The target is the DUF952 domain-containing protein from an Alphaproteobacteria bacterium.

Target sequence: MGERVFKILTGPQWALWVEQGVSLGSPADWRDGFIHFSAAHQVSRTLAKHFDADHRLWLVEADEYCLGMALRWEAASNGQLYPHLYAPFHRWQAIRDWPLARSAAGQWPLPEGLIP
Starting binder sequence: MSKKEKKQKLKDLGFDLAQTLKELKEAIKEYNKNGGDKSTIMIIALLEYFIELVSEIISVAQQ

A model of the two together, with the target as the first chain:
């Protein structure tokens, strides 16, 4: 089993991914040329930085080996290495997913399985 | 379905509907700027999902 990597999806993105069995990514992913993922320790930062206005999200876990050689760890603008998927994201590549709901305090409580 | 459960489900569907419209606008914007099959496919899929959401909201509201 490789490193755990996570995709954050909006409600419609998740619904379309489940229905179609595959995601080609969002417009932001298309502009960058890959689908953005996060390592477990990066999820909270990504939620805070990029999903501040959202109310309902989905977190999808995948395994690095299942995504294969198309998954590359590359430096983002903040200097950290993030997992970038240079291929479509298939539903069968996912291990499990969780709905996320923003708390009254404006935070995203995460599943306990993410915290080492 | 309880009255509390119905209210919460309508609220969740409402958030999903608002997000779907936001993403549809972004996909249309991307199509107008760059064209291409990905934006066209996404626009069609989001429109179908939007229709499904509206139908579900109406169904739940009538229960």
């Amino acid at each position: 089993m490789g490193e755990r990597v996570f995709k954050i999806l909006t409600g419609p993105q998740w619904a379309l991914w489940v229905e179609q069995g595959v995601s080609l990514g969002s417009p932001a992913d298309w502009r960058d040329g890959f689908i953005h993922f996060s390592a477990a320790h990066q999820v909270s930062r990504t939620l805070a930085k990029h999903f501040d206005a959202d109310h309902r999200l989905w977190l999808v876990e995948a395994d690095e080996y299942c995504l294969g050689m198309a998954l590359r760890w590359e430096a983002a603008s903040n200097g950290q290495l993030y997992p970038h998927l240079y291929a479509p994201f298939h539903r069968w590549q996912a291990i499990r997913d969780w709905p996320l709901a923003r708390s009254a305090a404006g935070q995203w409580p995460l599943p306990e399985g993410l915290i080492p | 379905m309880s009255k509390k459960e119905k209210k919460q489900k309508l609220k969740d569907l409402g958030f999903d509907l608002a997000q779907t419209l936001k993403e549809l606008k972004e996909a249309i914007k991307e199509y107008n700027k760059n064209g291409g099959d990905k934006s066209t496919i996404m626009i069609i899929a989001l429109l179908e999902y939007f229709i499904e959401l509206v139908s579900e909201i109406i169904s739940v509201a009538q229960q």

Every structure and every outcome described here is computed, not measured, so each effect is a plausible but untested prediction.

The first mutant is Q19Y + T20F, two neighboring mutations on the binder's first helix. In the starting design, Gln19 lies against the target's Thr10 and Pro12, and Thr20 also touches Pro12. Both replacements are larger and aromatic. The calculation strongly disfavors the pair, and the starting design remains the working design. No reliable placement emerges for either new side chain, so there are no contacts to interpret. One possible reason is that two bulky rings are too much for a surface previously met by smaller side chains.

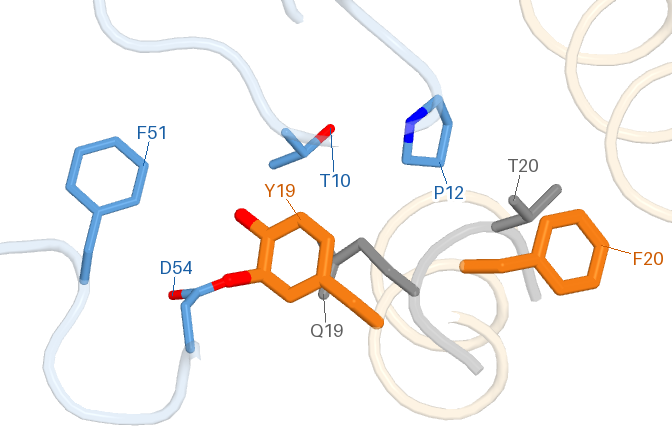
Close-up of Q19Y + T20F, with the old side chains in gray, the new ones in orange and the target's Thr10, Pro12, Phe51 and Asp54 in blue. These views use one predicted model apiece and draw its polar contacts as dashes; the text follows the consensus of the predictions, so the two can differ.

The next mutant, T20V + Y49R, changes both binder helices. Thr20 touches the target's Pro12, while Tyr49, on the second helix, covers Pro12 and Ala15. The pair is computed to be strongly unfavorable and is not kept. Val20 now only grazes Pro12, and Arg49 keeps Ala15 but loses Pro12. Contacts from the binder's Asp12 and Phe15 to the target's Arg56 also disappear, as does the one from Glu23 to Gln13. The likely reason is that a charged arginine replaces an aromatic ring poorly beside proline and alanine, though the share due to T20V is unknown.

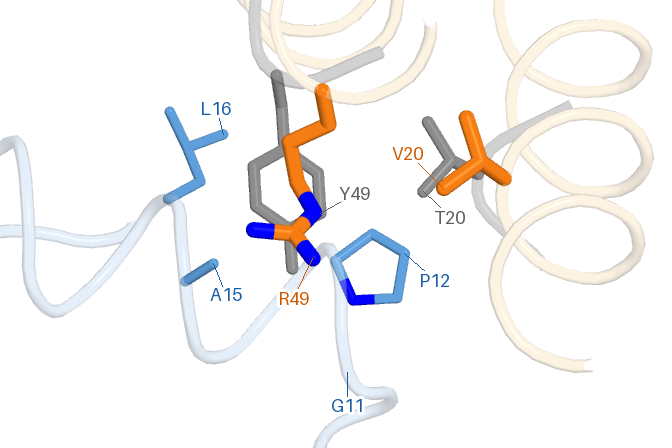
Close-up of T20V + Y49R beside the target's Gly11, Pro12, Ala15 and Leu16.

F15Y + E52K comes next. Phe15, on the first helix, packs against the target's His55 and Arg56. Glu52, on the second helix, has no steady contact with the target. This mutant is favored by the calculation and becomes the working design. Tyr15 keeps both of the phenylalanine's contacts, and Lys52 forms a salt bridge with the target's Glu19. Tyrosine retains the aromatic ring while adding a polar group, and lysine brings a charge opposite to that of Glu19. Either change could plausibly help, but they were made together, so the gain cannot be divided between them.

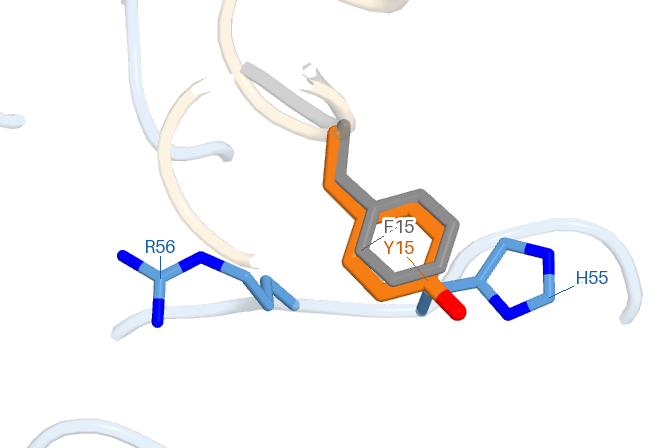
Close-up of F15Y beside the target's His55 and Arg56.

Y15L + E30M acts on two first-helix positions of the new working design. Tyr15 rests on the target's His55 and Arg56; Glu30 touches Trp30 and pairs with the oppositely charged Arg31. The calculation strongly disfavors this mutant, so neither mutation is carried forward. Leu15 barely reaches His55 and no longer touches Arg56. Met30 gives up the salt bridge but packs against Pro27, Trp30 and Arg31. The thinner contact at position 15 is a reasonable suspect, since leucine lacks both the ring and the polar group, but this mutant alone cannot separate the two effects.

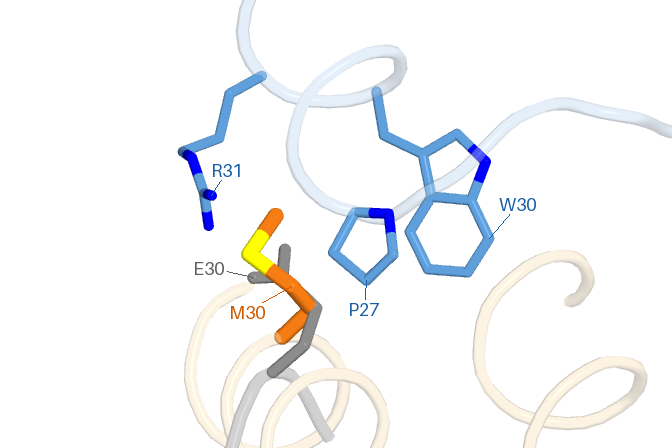
Close-up of E30M beside the target's Pro27, Trp30 and Arg31.

In E23T + M42L, the first-helix Glu23 starts with a hydrogen bond to the target's Thr10 and packing against Thr10, Pro12 and Gln13. Met42, on the second helix, sits on Pro27 and Trp30. Together the mutations are computed to be strongly unfavorable, and the working design stands. Leu42 preserves both of the methionine's contacts, whereas Thr23 is left with only a slight touch on Thr10. New hydrogen bonds from Asp12, Tyr15 and Gln19 do not rescue the mutant. The shorter, uncharged threonine probably fills the role of Glu23 poorly, although a cost from M42L is not excluded.

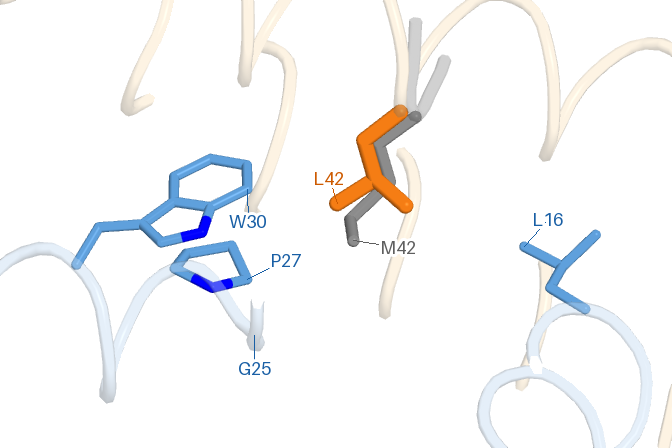
Close-up of M42L beside the target's Leu16, Gly25, Pro27 and Trp30.

A18G is a single mutation on the first helix, at a residue with no steady contact with the target. It is computed to be favorable, and the mutant becomes the working design. Gly18 makes no contact either, but two neighbors gain one: the side chain of Tyr15 hydrogen-bonds to the backbone of the target's His55, and Gln19 hydrogen-bonds to Asp54. Glycine is smaller than alanine and makes a helix more flexible, which may let these neighbors settle differently. That explanation is tentative, because glycine usually also weakens a helix.

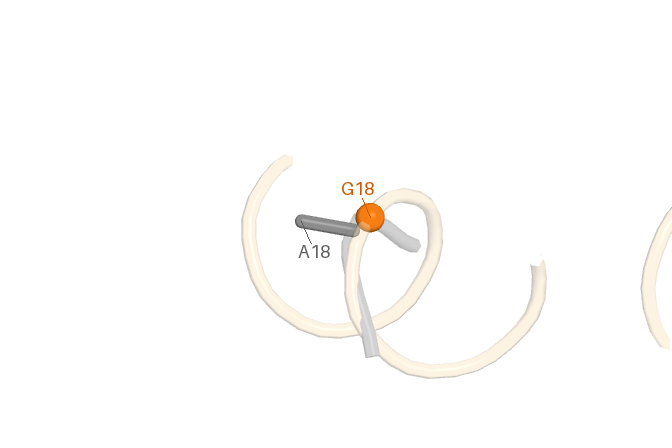
Close-up of A18G, where no target residue is close enough to be drawn.

D16K + A27K introduces two lysines on the first helix. Asp16 forms a salt bridge with the target's Arg56, while Ala27 has no steady contact with the target. The calculation finds the pair strongly unfavorable, and the working design does not change. The model gives no dependable position for either lysine, so the new contacts are unknown. Charge offers a simple inference: at position 16, lysine puts a positive group where a negative one had faced a positive arginine. What A27K contributes remains open.

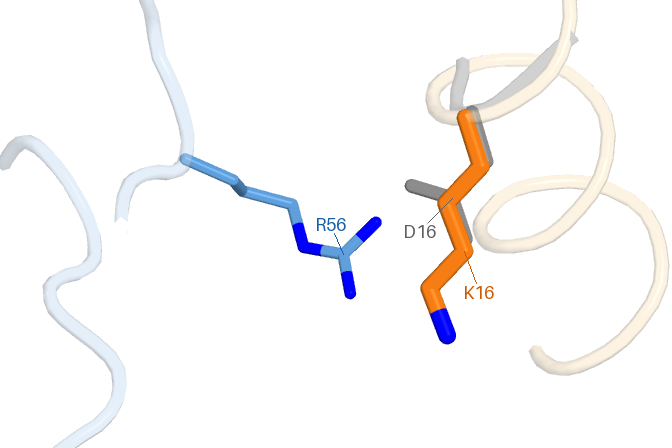
Close-up of D16K beside the target's Arg56, with the mutant laid onto the pose of the earlier design.

Y15E + K52E revisits two positions changed earlier. Tyr15 now packs against the target's His55 and Arg56 and hydrogen-bonds to the backbone of His55; Lys52 has no steady contact in the current working design. The mutant is disfavored by the calculation and is set aside. Glu15 gains a salt bridge with Arg56 but loses the contacts with His55, and Gln19 loses its hydrogen bond to Asp54. Glu52 touches nothing. An opposite charge facing Arg56 apparently does not make up for the lost aromatic ring, though restoring glutamate at position 52 may also matter.

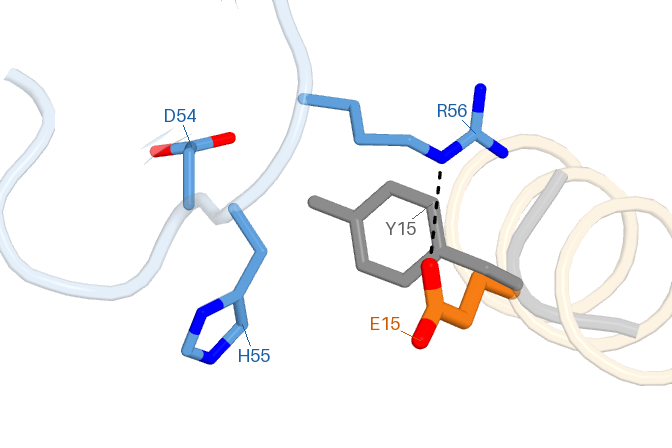
Close-up of Y15E beside the target's Asp54, His55 and Arg56.

G36N + K38Y alters the loop between the helices and the beginning of the second helix. Gly36 has no steady contact with the target, and Lys38 lies against Leu24 and Trp30. This combination is strongly disfavored in the computed comparison, leaving the working design as it was. Tyr38 touches the same two residues as the lysine, Asn36 just meets Trp30, and Lys52 regains its salt bridge with the target's Glu19. The only listed loss is the contact between Met42 and Pro27. These contacts do not account for so large a penalty; replacing a loop glycine may disturb the binder itself.

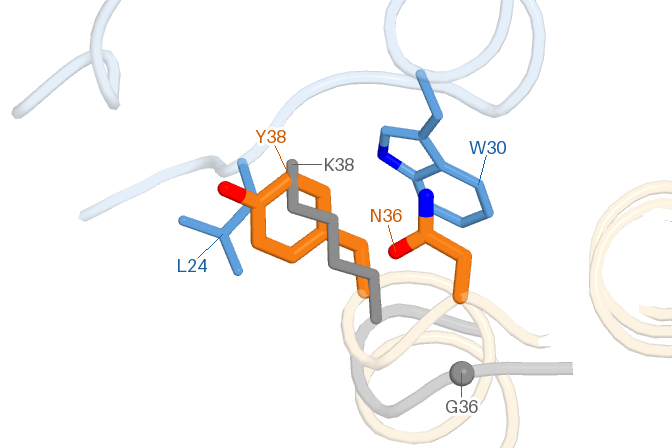
Close-up of G36N + K38Y beside the target's Leu24 and Trp30.

K11A + S39A trims one side chain on each helix. Lys11 has no steady contact with the target, while Ser39 packs against Trp30. The calculation sees essentially no difference, and the working design is retained. Ala39 still packs against Trp30, and Ala11, like the lysine before it, touches nothing. The hydroxyl of Ser39 therefore seems to add little, as expected if mainly its small size suits the tryptophan surface.

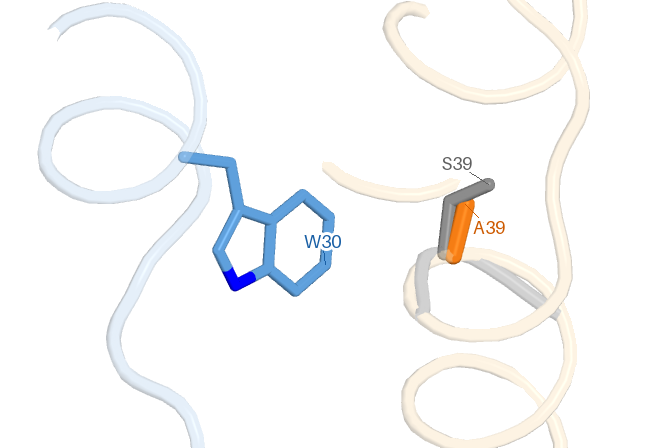
Close-up of S39A beside the target's Trp30.

Y15L + A45L places a leucine on each helix. Tyr15 has its packing against His55 and Arg56 and its hydrogen bond to the His55 backbone; Ala45 sits against the target's Leu16. The pair is computed to be unfavorable and is not adopted. Leu15 keeps Arg56 but loses His55, and Leu45 holds Leu16 while adding Gln20. Elsewhere, Gln19 loses its bond to Asp54 and Met42 loses Pro27. Extra greasy surface at position 45 does not offset the other changes, of which the loss of tyrosine's ring and polar group is a likely part.

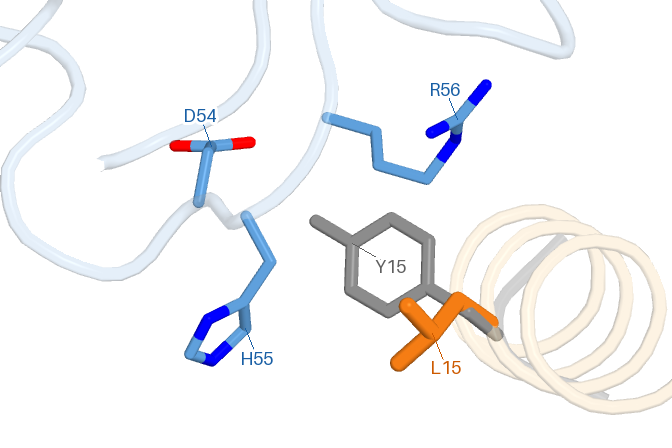
Close-up of Y15L beside the target's Asp54, His55 and Arg56.

D12E + E23Q makes two conservative changes on the first helix. Asp12 packs against the target's Arg56 and also bonds to it through its own backbone. Glu23 hydrogen-bonds to Thr10 and packs against Thr10, Pro12 and Gln13. Despite the modest chemistry, the mutant is strongly disfavored by the calculation, and the working design holds. Glu12 still packs against Arg56 but lacks the backbone bond; Gln23 keeps its hydrogen bond to Thr10 and its packing against Pro12 and Gln13. The lost negative charge at position 23 may matter, but the pair does not show which mutation is responsible.

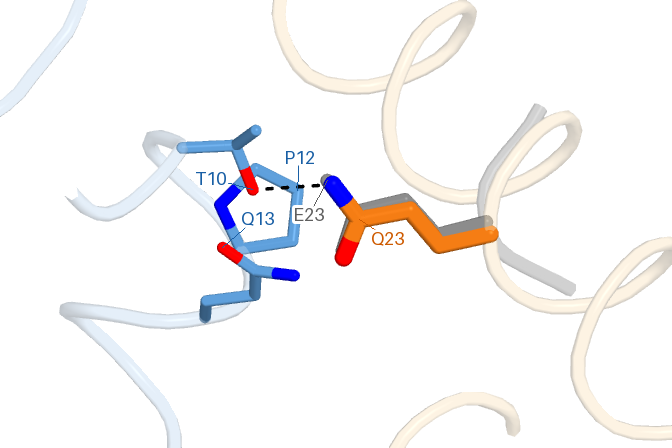
Close-up of E23Q beside the target's Thr10, Pro12 and Gln13.

E56R reverses a charge near the end of the second helix, at a residue with no steady contact with the target. It is computed to be neutral, and the working design stays in place. Arg56 of the binder also touches nothing, while Lys52 again pairs with the target's Glu19. That returning salt bridge brings no visible benefit here, which suggests that its contribution is small.

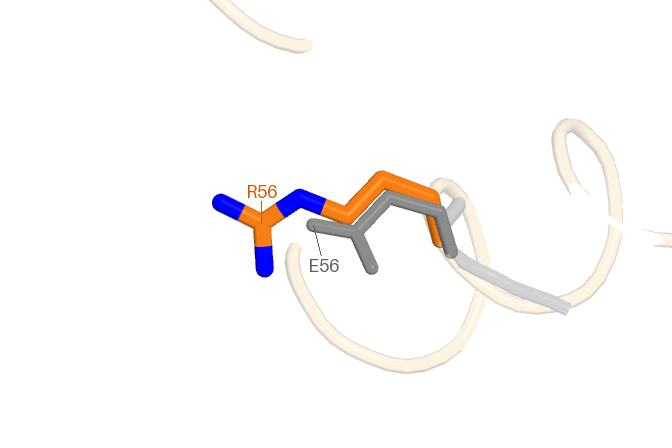
Close-up of E56R, where no target residue is close enough to be drawn.

E30M + M42H alters two residues that share the target's Trp30. Glu30 also has its salt bridge with Arg31, and Met42 also covers Pro27. The calculation rates the mutant about equal to the working design, which is kept. Met30 packs against Pro27, Trp30 and Arg31, while His42 retains only Trp30. Glu23 exchanges its contacts with Thr10 and Pro12 for a hydrogen bond to Gln13. Methionine's added packing may compensate for the lost salt bridge, so the charge at position 30 does not look essential.

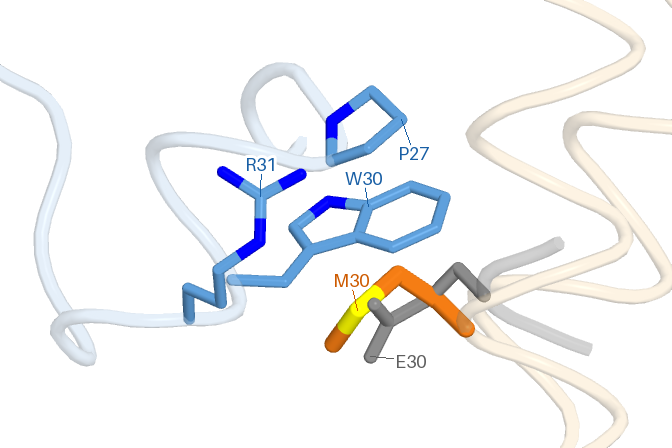
Close-up of E30M beside the target's Pro27, Trp30 and Arg31.

D12Q + Y49M pairs a first-helix mutation with one on the second. Asp12 has its backbone bond to the target's Arg56 and packs against it; Tyr49 covers Pro12 and Ala15. The outcome is strongly unfavorable by calculation, and both mutations are dropped. Gln12 still hydrogen-bonds to Arg56, and Met49 touches Pro12, Ala15 and also Leu16. Contact alone therefore does not explain the result. Losing a negative charge near Arg56 and losing the aromatic ring at position 49 are both plausible causes.

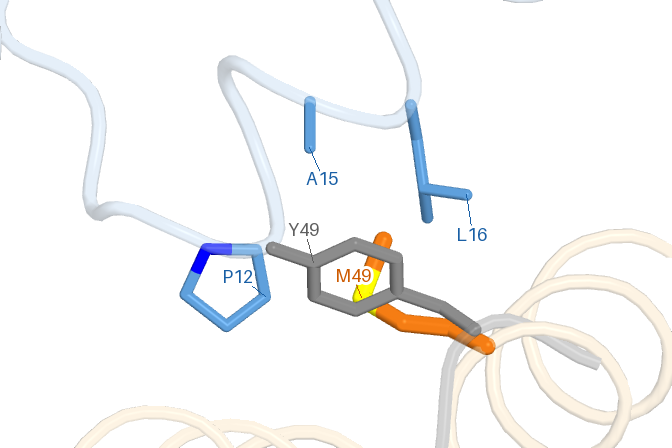
Close-up of Y49M beside the target's Pro12, Ala15 and Leu16.

E23Q now appears by itself. Glu23 begins with its hydrogen bond to Thr10 and its packing against Thr10, Pro12 and Gln13. Even alone, the mutation is strongly disfavored by the calculation, and glutamate stays in the working design. Gln23 reproduces every one of those contacts, so they cannot explain the penalty. Glutamine is almost the same size as glutamate but carries no charge, making the lost negative charge the most natural inference.

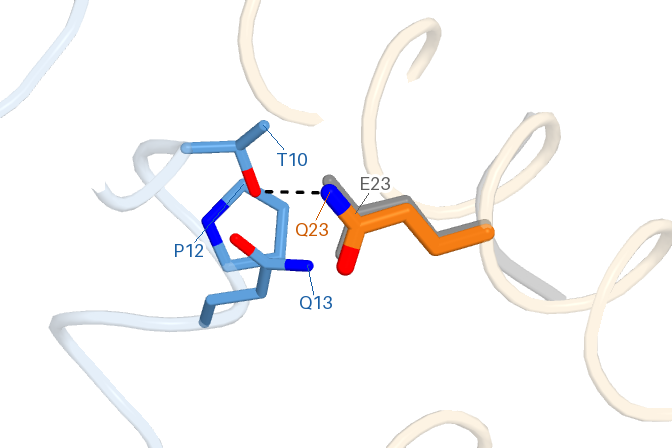
Close-up of E23Q as a single mutation beside the target's Thr10, Pro12 and Gln13.

Y15T + L46Q makes both helices more polar. Tyr15 packs against His55 and Arg56 and bonds to the His55 backbone, and Leu46 rests on the target's Leu16. The mutant is computed to be strongly unfavorable, so the working design persists. Neither new side chain has a trustworthy position. Threonine is small and has no ring, while glutamine offers a polar group to a greasy leucine; either could contribute to the loss.

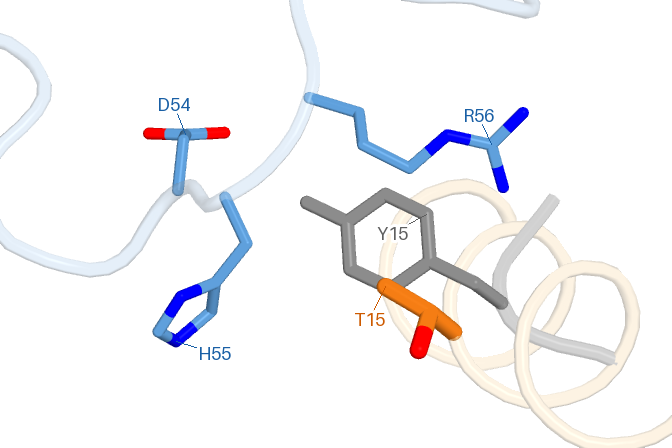
Close-up of Y15T beside the target's Asp54, His55 and Arg56.

S39D + Y49F changes two second-helix residues. Ser39 packs against Trp30, and Tyr49 covers Pro12 and Ala15. The calculation strongly disfavors the pair, and neither mutation is accepted. Again the model offers no dependable placement to examine. Aspartate adds a charge against Trp30, while phenylalanine removes only tyrosine's hydroxyl, and the result does not reveal which change costs more.

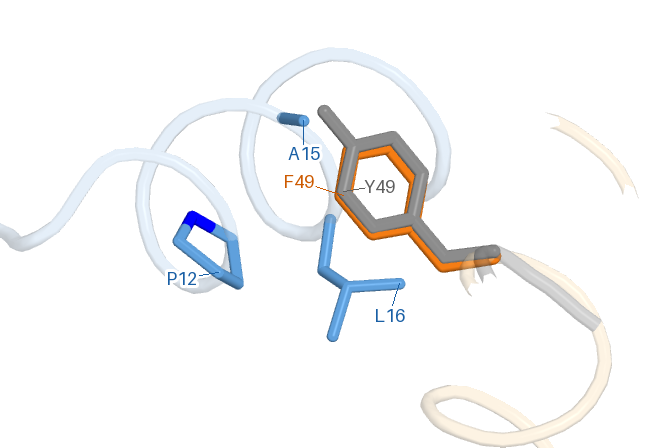
Close-up of Y49F beside the target's Pro12, Ala15 and Leu16.

The best design overall is therefore the starting binder carrying F15Y, A18G and E52K, which the calculation favors over the original.

Final binder sequence: MSKKEKKQKLKDLGYDLGQTLKELKEAIKEYNKNGGDKSTIMIIALLEYFIKLVSEIISVAQQ

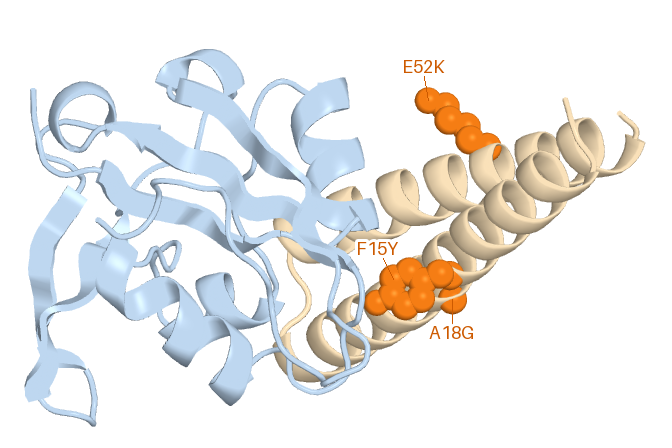
The whole final complex, with the target in pale blue, the binder in pale orange and the side chains that differ from the start shown as orange spheres.

Taken together, the predictions favor a binder whose first helix presents negative charge and one well-placed aromatic ring. Glu23 is the clearest requirement: glutamine alone is heavily penalized there, even with its contacts intact. Tyr15 suits His55 and Arg56, and leucine, glutamate and threonine all appear in disfavored mutants, though always beside a second mutation. Asp12 and Asp16 face Arg56, where keeping the negative charge is the cautious choice. Glu30 is more flexible, since methionine is tolerated there alongside M42H.

On the second helix, the predictions favor keeping tyrosine at position 49 against Pro12 and Ala15; arginine, methionine and phenylalanine all occur in strongly disfavored pairs. Small residues suit position 39 beside Trp30, where alanine is tolerated with K11A. Leucine at position 46 and alanine at position 45 match the greasy Leu16, but their separate effects are untested. The main things to avoid are removing the charge at position 23, placing positive charge opposite Arg56, and crowding Pro12 with large rings at positions 19 and 20. Finally, preserved contacts do not guarantee a favorable result, and a residue that never touches the target, such as Gly18, can still matter.